Client: The target is the late competence development protein ComFB from Gammaproteobacteria: MSITDQIHNYYEHKVLEVLAEETADKGFSQDQLVDLACLALNNLPTRYYRHEVDIAFYMSAHEHEEINRRTRQAVKDAVSYLQSKV

The starting binder is a nanobody: QVQLVESGGGMVQPGGSLRLSCAASGFQFILYDMSWVRRAPGKGPEWVSTITAIAGRTYYADSVKGRFTISRDNAKNTLYLQMNSLKPEDTALYYCARNKGGSPGEYDVDYWGQGTQVTVSS

The two are predicted to dock like this:
Amino acid sequence: MSITDQIHNYYEHKVLEVLAEETADKGFSQDQLVDLACLALNNLPTRYYRHEVDIAFYMSAHEHEEINRRTRQAVKDAVSYLQSKV
Amino acid sequence: QVQLVESGGGMVQPGGSLRLSCAASGFQFILYDMSWVRRAPGKGPEWVSTITAIAGRTYYADSVKGRFTISRDNAKNTLYLQMNSLKPEDTALYYCARNKGGSPGEYDVDYWGQGTQVTVSS
Repeated sequence: MSITDQIHNYYEHKVLEVLAEETADKGFSQDQLVDLACLALNNLPTRYYRHEVDIAFYMSAHEHEEINRRTRQAVKDAVSYLQSKV
Repeated sequence: QVQLVESGGGMVQPGGSLRLSCAASGFQFILYDMSWVRRAPGKGPEWVSTITAIAGRTYYADSVKGRFTISRDNAKNTLYLQMNSLKPEDTALYYCARNKGGSPGEYDVDYWGQGTQVTVSS
């Protein structure tokens, strides 16, 4: 089991959840959806953890709200960027 | 409409193998974690395996680890479960399931297929 199998970035799951919502009915290809995920993640900080209990213990309601807001904005910005290109 | 359709079940002797398939439609398959869940006669649902979105990391219940392999083909919107070294206790209705939520600890299922029956007996 590699080190990468034991660490997780909290933003990856949030980006995928928000991306599904923001790209519904917009006709993006699977390659475009992966590009959008990368664009959004590259505009977000990292938030690594090992065990879910670490997130539950150390992450406040305010931090959860801020993460959700930042993630949605990053996804919306990525979609706008991609749609502005021909 | 989210639709999950399982196939590939059947009757097999102990030690045998089966490959289950799940055809997904009505949603952006590549963006979702997907799971197999089984229900034995008279029992509640039991989580079997999960494969994550995009990167495809895999997780297994201890009871199936080393015998079952979950996989996905994002181009075909299809989830698979390769089941080897089958035992009578693997007899169950196997469901393809879509996971909801993107937060740690939220591996709840929001959509299920109809299930495909797997029967392991001599």

Where does it sit?

Consultant: Against a mostly helical surface. With each chain numbered sequentially, not by an antibody scheme, the binder's CDR1 loop meets target Leu19, Ala20, Thr23, Gln30 and Leu33. CDR2 reaches target Thr4 and Leu16, while CDR3 lies against Tyr10, Glu17, Tyr49 and Glu52. All structures and outcomes here come from comparing computer-predicted interfaces, not from measurement. Each step is judged against the reference, meaning the best design so far.

Client: Does mutating the binder's glutamine 28 to serine reduce predicted binding?

Consultant: Yes, the prediction is that it does. Gln28 hydrogen-bonds to target Thr23 and rests against Leu33. The serine variant has no reliable placement, so its contacts are unknown, but serine may be too short to span the same gap.

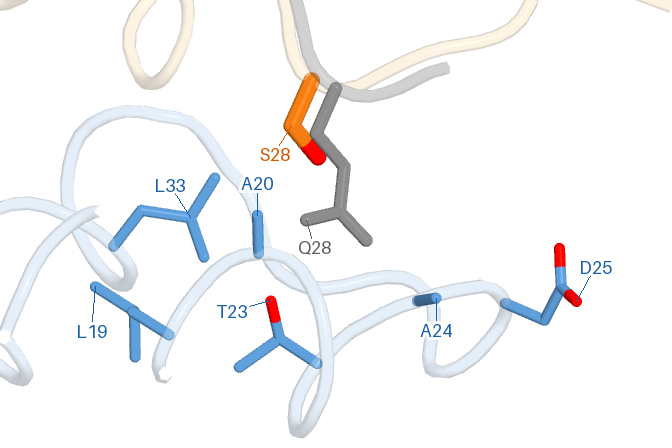
Glutamine 28 to serine, with the old side chain gray, the new one orange, and target residues including Thr23 and Leu33 blue. In every panel, a dashed line is a polar contact in that particular model; the text goes by what most predictions agree on, which may be fewer bonds.

Client: If we changed leucine 31 to aspartate, would binding suffer?

Consultant: Yes, predicted binding suffers badly. Leu31 sits in a hydrophobic patch formed by target Leu19, Ala20 and Leu33. No trustworthy complex emerges with aspartate, plausibly because burying a charge there means shedding water without gaining a polar partner.

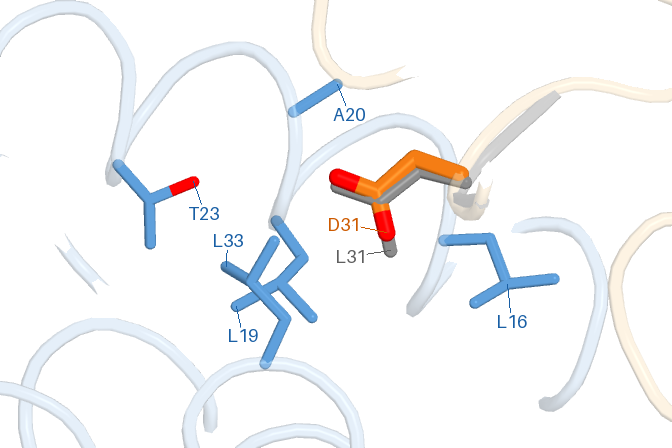
Leucine 31 to aspartate, overlaid on the reference pose beside target Leu19, Ala20 and Leu33.

Client: Would glutamine 28 to phenylalanine make a stronger or a weaker candidate?

Consultant: Much weaker, by the prediction, and its position on the target is uncertain. A phenyl ring cannot replace glutamine's hydrogen bond to target Thr23, and its bulk may be hard to accommodate.

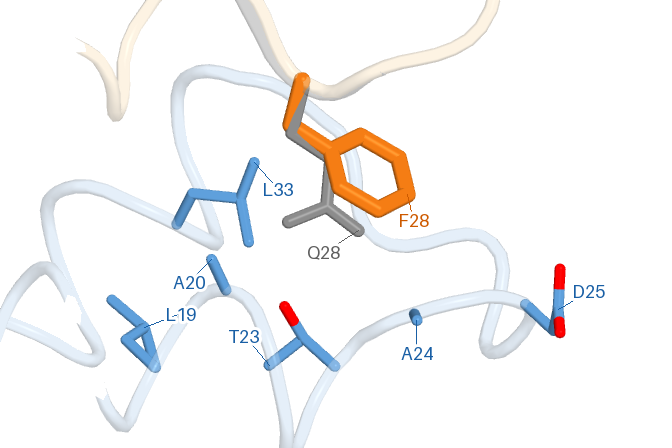
Glutamine 28 to phenylalanine, overlaid on the reference pose near target Thr23 and Leu33.

Client: Is it true that leucine 31 to phenylalanine leaves binding unaffected?

Consultant: No, modelled binding drops. Phenylalanine is hydrophobic like leucine, yet the variant cannot be placed with confidence. I infer that the patch at target Leu19, Ala20 and Leu33 selects for shape as well as oiliness.

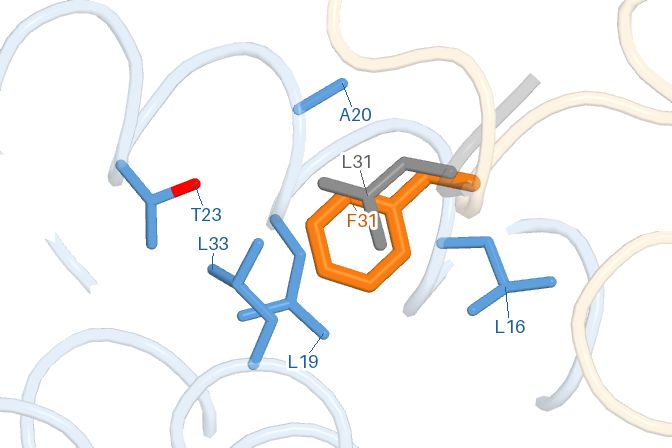
Leucine 31 to phenylalanine, with target Leu16, Leu19, Ala20 and Leu33.

Client: Does arginine 57 to tryptophan, in CDR2, reduce binding?

Consultant: Yes, it reduces predicted binding. Arg57 donates a hydrogen bond to the backbone of target Thr4. The tryptophan variant's contacts are unresolved, but a rigid ring probably cannot imitate arginine's long, flexible reach and charged tip.

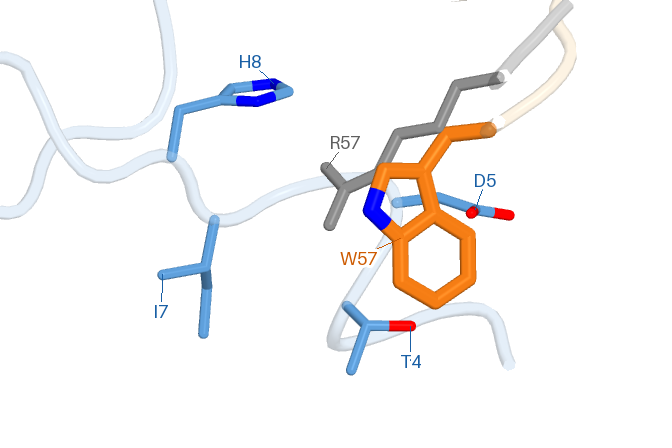
Arginine 57 to tryptophan, with target Thr4, Asp5, Ile7 and His8.

Client: If we changed glycine 105 to tyrosine, in CDR3, would binding suffer?

Consultant: No, it is expected to hold steady. The backbone of Gly105 hydrogen-bonds to target Glu52, whereas tyrosine leans against that residue instead. One contact seems to offset the other, and the starting design remains the reference.

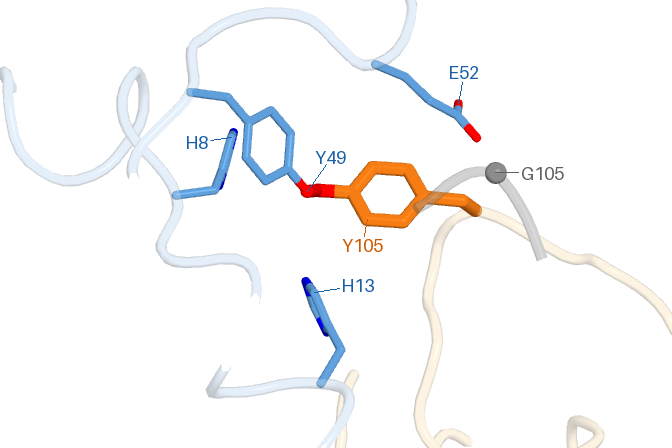
Glycine 105 to tyrosine, with target His8, His13, Tyr49 and Glu52.

Client: Would tyrosine 107 to leucine give a stronger or a weaker candidate?

Consultant: Neither; the predictions look equivalent. Neither residue keeps a steady contact with the target, which may explain the tolerance. In the variant, binder Glu106 comes close to the similarly negative target Glu52, with no evident net cost. The mutation is not kept.

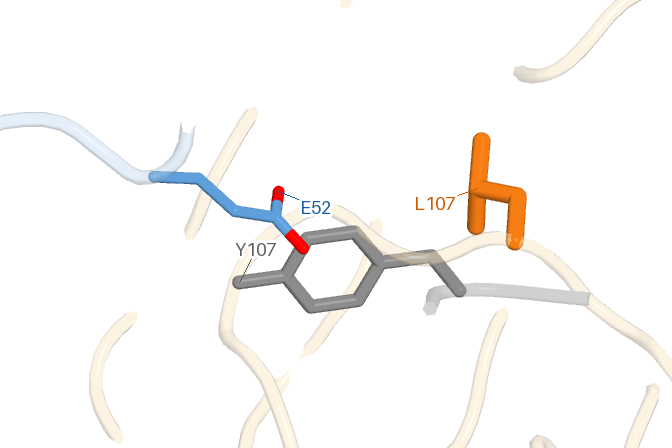
Tyrosine 107 to leucine, with target Glu52.

Client: Is it true that glycine 105 to serine leaves binding unaffected?

Consultant: No, predicted binding rises, and this becomes the reference. Glycine's backbone hydrogen bond to target Glu52 gives way to a glancing contact. Elsewhere, binder Ile54 gains contact with target Val34, while binder Gln28 loses target Leu33. These exchanges do not clearly explain the gain.

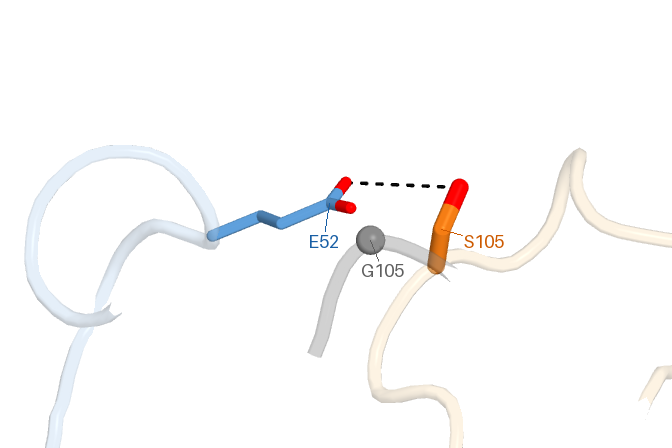
Glycine 105 to serine, with target Glu52.

Client: With Ser105 in place, does isoleucine 30 to tyrosine reduce binding?

Consultant: Yes, sharply in the prediction. Binder Ile30 lies against target Gln30, and the tyrosine variant finds no dependable docking position. A large ring may crowd a spot where the compact isoleucine fits against the helix.

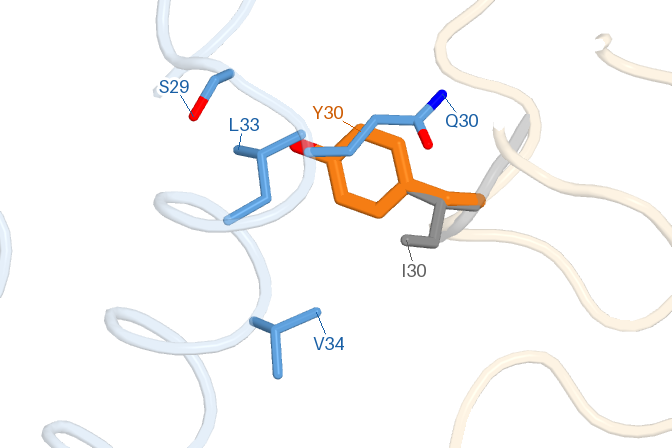
Isoleucine 30 to tyrosine, overlaid on the reference pose near target Gln30, Leu33 and Val34.

Client: If we changed leucine 31 to threonine, would binding suffer?

Consultant: Yes, computed binding suffers greatly. The new contacts cannot be read reliably. Threonine is shorter and carries a hydroxyl, so it probably covers target Leu19, Ala20 and Leu33 poorly while bringing polarity to a nonpolar surface.

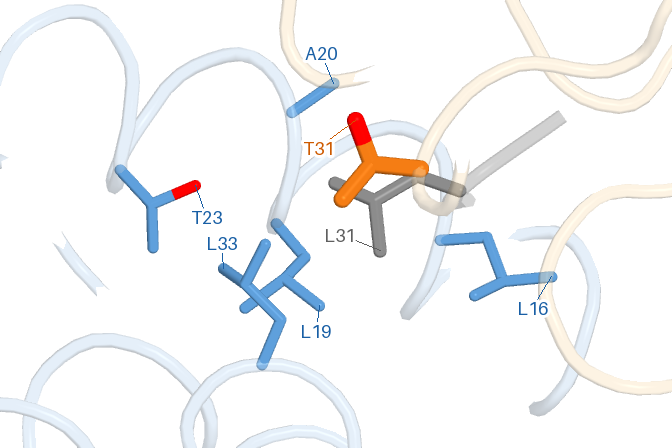
Leucine 31 to threonine, with target Leu19, Ala20, Thr23 and Leu33.

Client: Would leucine 31 to phenylalanine be stronger or weaker now that the reference carries Ser105?

Consultant: Far weaker, the prediction suggests. Again no convincing arrangement replaces leucine's fit against target Leu19, Ala20 and Leu33. The CDR3 mutation apparently does nothing to make room for a ring in CDR1.

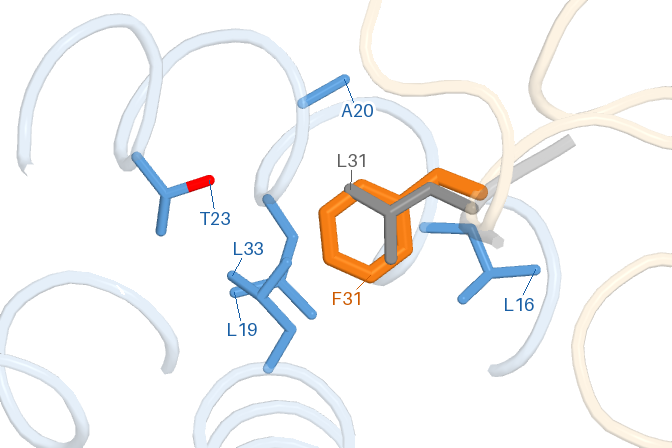
Leucine 31 to phenylalanine in the Ser105 design, with target Leu19, Ala20 and Leu33.

Client: Is it true that glutamate 106 to proline leaves binding unaffected?

Consultant: No, predicted binding rises greatly, and Pro106 joins Ser105 in the reference. Glu106 has no steady target contact, and proline only grazes target Glu52. However, binder Pro104 now also reaches target Ile55, and binder Ile54 trades target Val34 for Glu12.

Proline restricts the backbone, so it may hold CDR3 in a shape that presents Pro104 well. Removing a negative charge near Glu52 could also help. This step cannot separate the two effects.

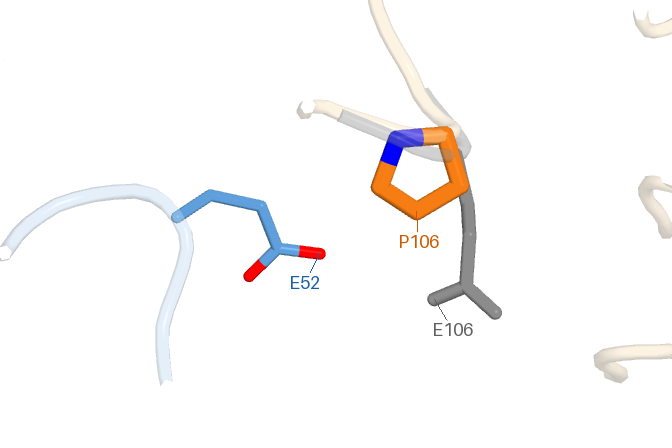
Glutamate 106 to proline, with target Glu52.

Client: Does glycine 101 to proline reduce binding?

Consultant: No, it increases modelled binding, so Pro101 is carried forward too. Glycine only brushes target Glu17, while the proline ring settles against it. Binder Ser105 also makes fuller contact with target Glu52, although the binder's framework residue Asn77 loses its hydrogen bond to target Gln30. Added contact surface and a less flexible loop plausibly outweigh that loss.

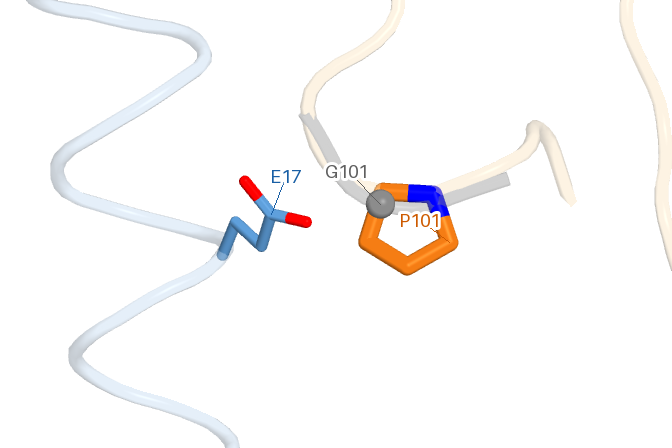
Glycine 101 to proline, with target Glu17.

Client: If we changed leucine 31 to valine in this reference, would binding suffer?

Consultant: Yes, it is predicted to suffer heavily. Valine keeps target Ala20 and Leu33 and picks up Leu16, but loses Leu19. Being a carbon shorter and branched nearer the backbone, it probably fills the patch less completely.

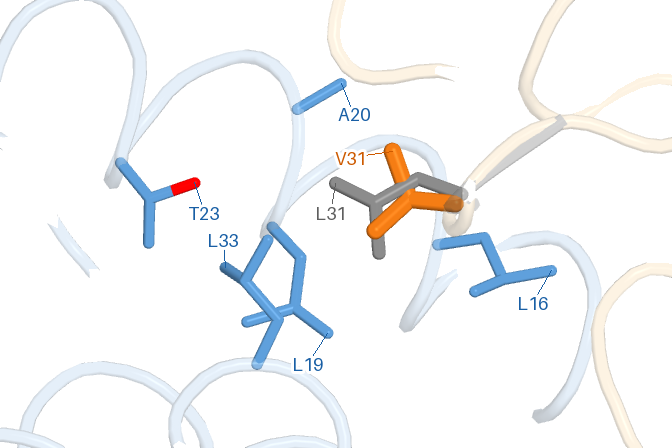
Leucine 31 to valine, with target Leu16, Leu19, Ala20 and Leu33.

Client: Would leucine 31 to methionine make a stronger or a weaker candidate?

Consultant: Much weaker, according to the prediction. Methionine retains target Leu19, Ala20 and Leu33 and adds Leu16. Binder Gln28 gains a hydrogen bond to the backbone of target Ala20, and binder Tyr59 meets target His51. Meanwhile, binder Pro104 and Ser105 both lose target Glu52. Perhaps fitting the longer side chain shifts the binder at CDR3's expense, so extra local contacts need not mean a better interface.

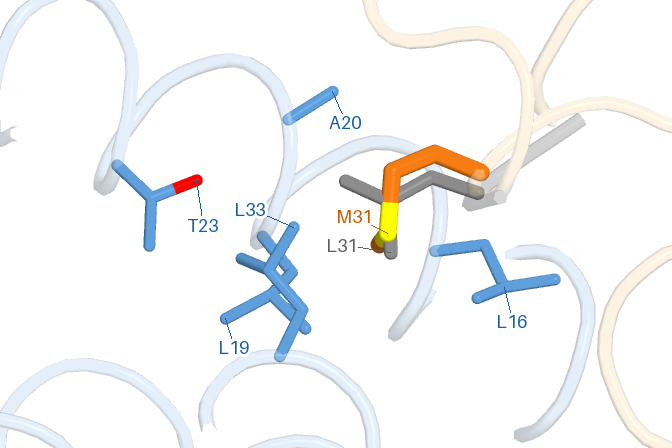
Leucine 31 to methionine, with target Leu16, Leu19, Ala20 and Leu33.

Client: Is it true that proline 101 to arginine leaves binding unaffected?

Consultant: No, computed binding drops steeply. Arginine keeps proline's contact with target Glu17 and extends to Ala20, but shows no salt bridge despite the neighbouring acid. Binder Tyr32 loses its own contact with Ala20, while binder Asn77 regains its hydrogen bond to target Gln30. Arginine may displace Tyr32 as well as giving up proline's rigidity.

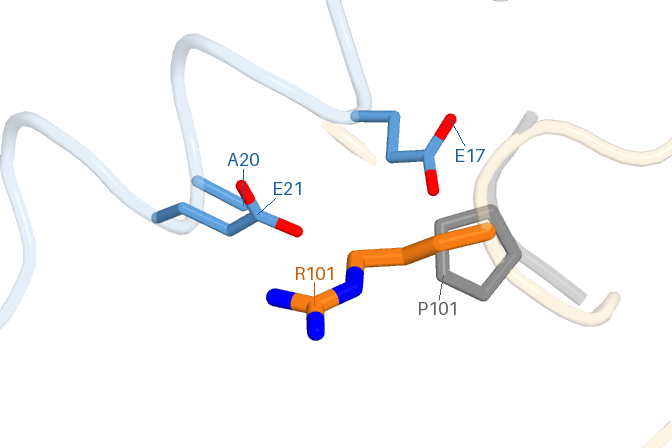
Proline 101 to arginine, with target Glu17, Ala20 and Glu21.

Client: Does glutamine 28 to tryptophan reduce binding?

Consultant: Yes, the predicted loss is large. In the reference, Gln28 still hydrogen-bonds to target Thr23; with tryptophan, the binding geometry is uncertain. Taken with serine and phenylalanine, this suggests the position needs a slender polar side chain with enough reach.

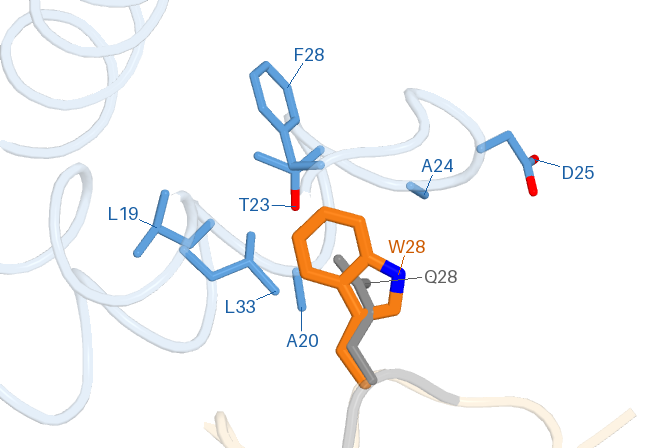
Glutamine 28 to tryptophan, overlaid on the reference pose near target Thr23, Ala24 and Leu33.

Client: If we changed isoleucine 30 to methionine, would binding suffer?

Consultant: Yes, modelled binding suffers severely. Methionine keeps the contact with target Gln30 and adds Leu33, but binder Ser105 loses its contact with target Glu52. The contacts hardly account for so large a drop, though isoleucine's stiffer, branched shape may help seat CDR1.

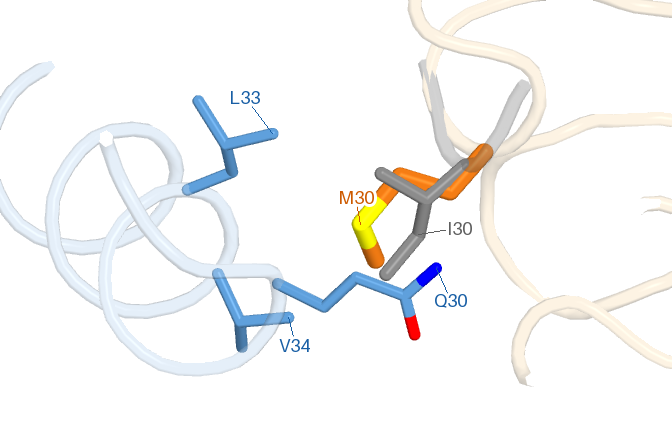
Isoleucine 30 to methionine, with target Gln30, Leu33 and Val34.

Client: Would serine 103 to arginine give a stronger or a weaker candidate?

Consultant: Far weaker, it seems from the prediction. In the reference, the backbone of Ser103 hydrogen-bonds to target His13, which arginine merely skims. Binder Arg57 also loses the salt bridge it makes with target Glu12 in the reference, and binder Ser105 loses target Glu52. Renewed contacts from binder Gln28 to target Leu33 and binder Asn77 to target Gln30 do not compensate. The large side chain probably unsettles CDR3 and its neighbours.

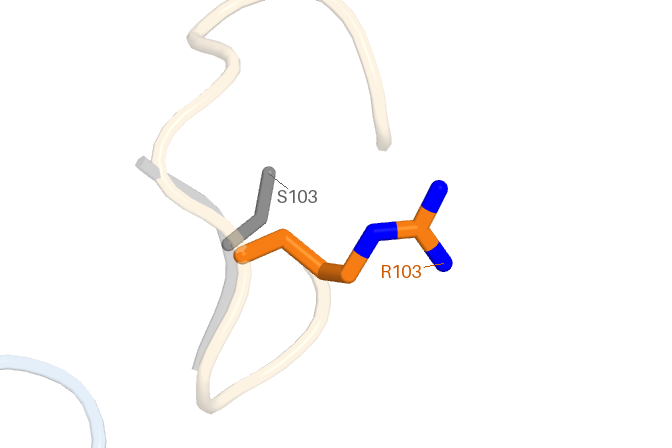
Serine 103 to arginine, with no target residue near enough to be drawn.

Client: Which design ranks best overall?

Consultant: The one combining glycine 105 to serine, glutamate 106 to proline and glycine 101 to proline: QVQLVESGGGMVQPGGSLRLSCAASGFQFILYDMSWVRRAPGKGPEWVSTITAIAGRTYYADSVKGRFTISRDNAKNTLYLQMNSLKPEDTALYYCARNKPGSPSPYDVDYWGQGTQVTVSS

Its predicted binding is far better than the starting design's, and its interface is modelled with confidence.

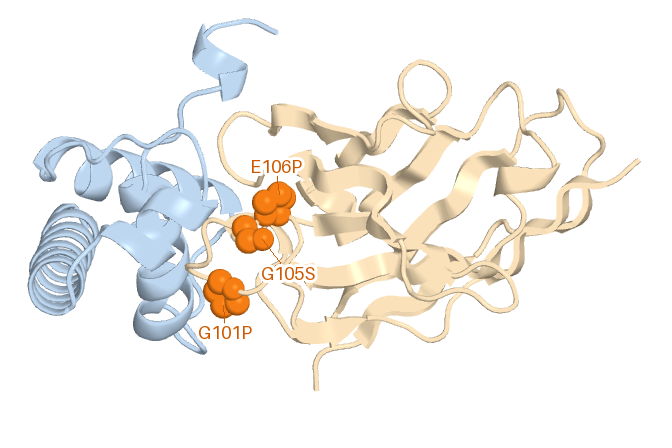
The whole final complex, with the target pale blue, the binder pale orange, and the changed side chains Pro101, Ser105 and Pro106 as orange spheres.

Client: So what does this target want from a binder?

Consultant: In CDR1, the predictions favor a precise fit: leucine at 31 against target Leu19, Ala20 and Leu33, compact isoleucine at 30 against target Gln30, and glutamine at 28 bonding to target Thr23. In CDR2, they prefer arginine to tryptophan at 57, where it pairs with target Glu12. Binder Tyr32, Ile54, Tyr59 and Asn74 add contacts, though no step tests them.

In CDR3, they favor proline at 101 and 106 and small serines at 103 and 105. These probably steady the loop around Pro104, itself untested, which nestles among target Tyr10, Tyr49, Glu52 and Ile55.

They argue against aromatic rings at binder positions 28, 30 and 31, shorter side chains at 28 or 31, polarity at 31, and methionine at 30 or 31. They also disfavor arginine at 101 or 103, however inviting the target's acidic residues look.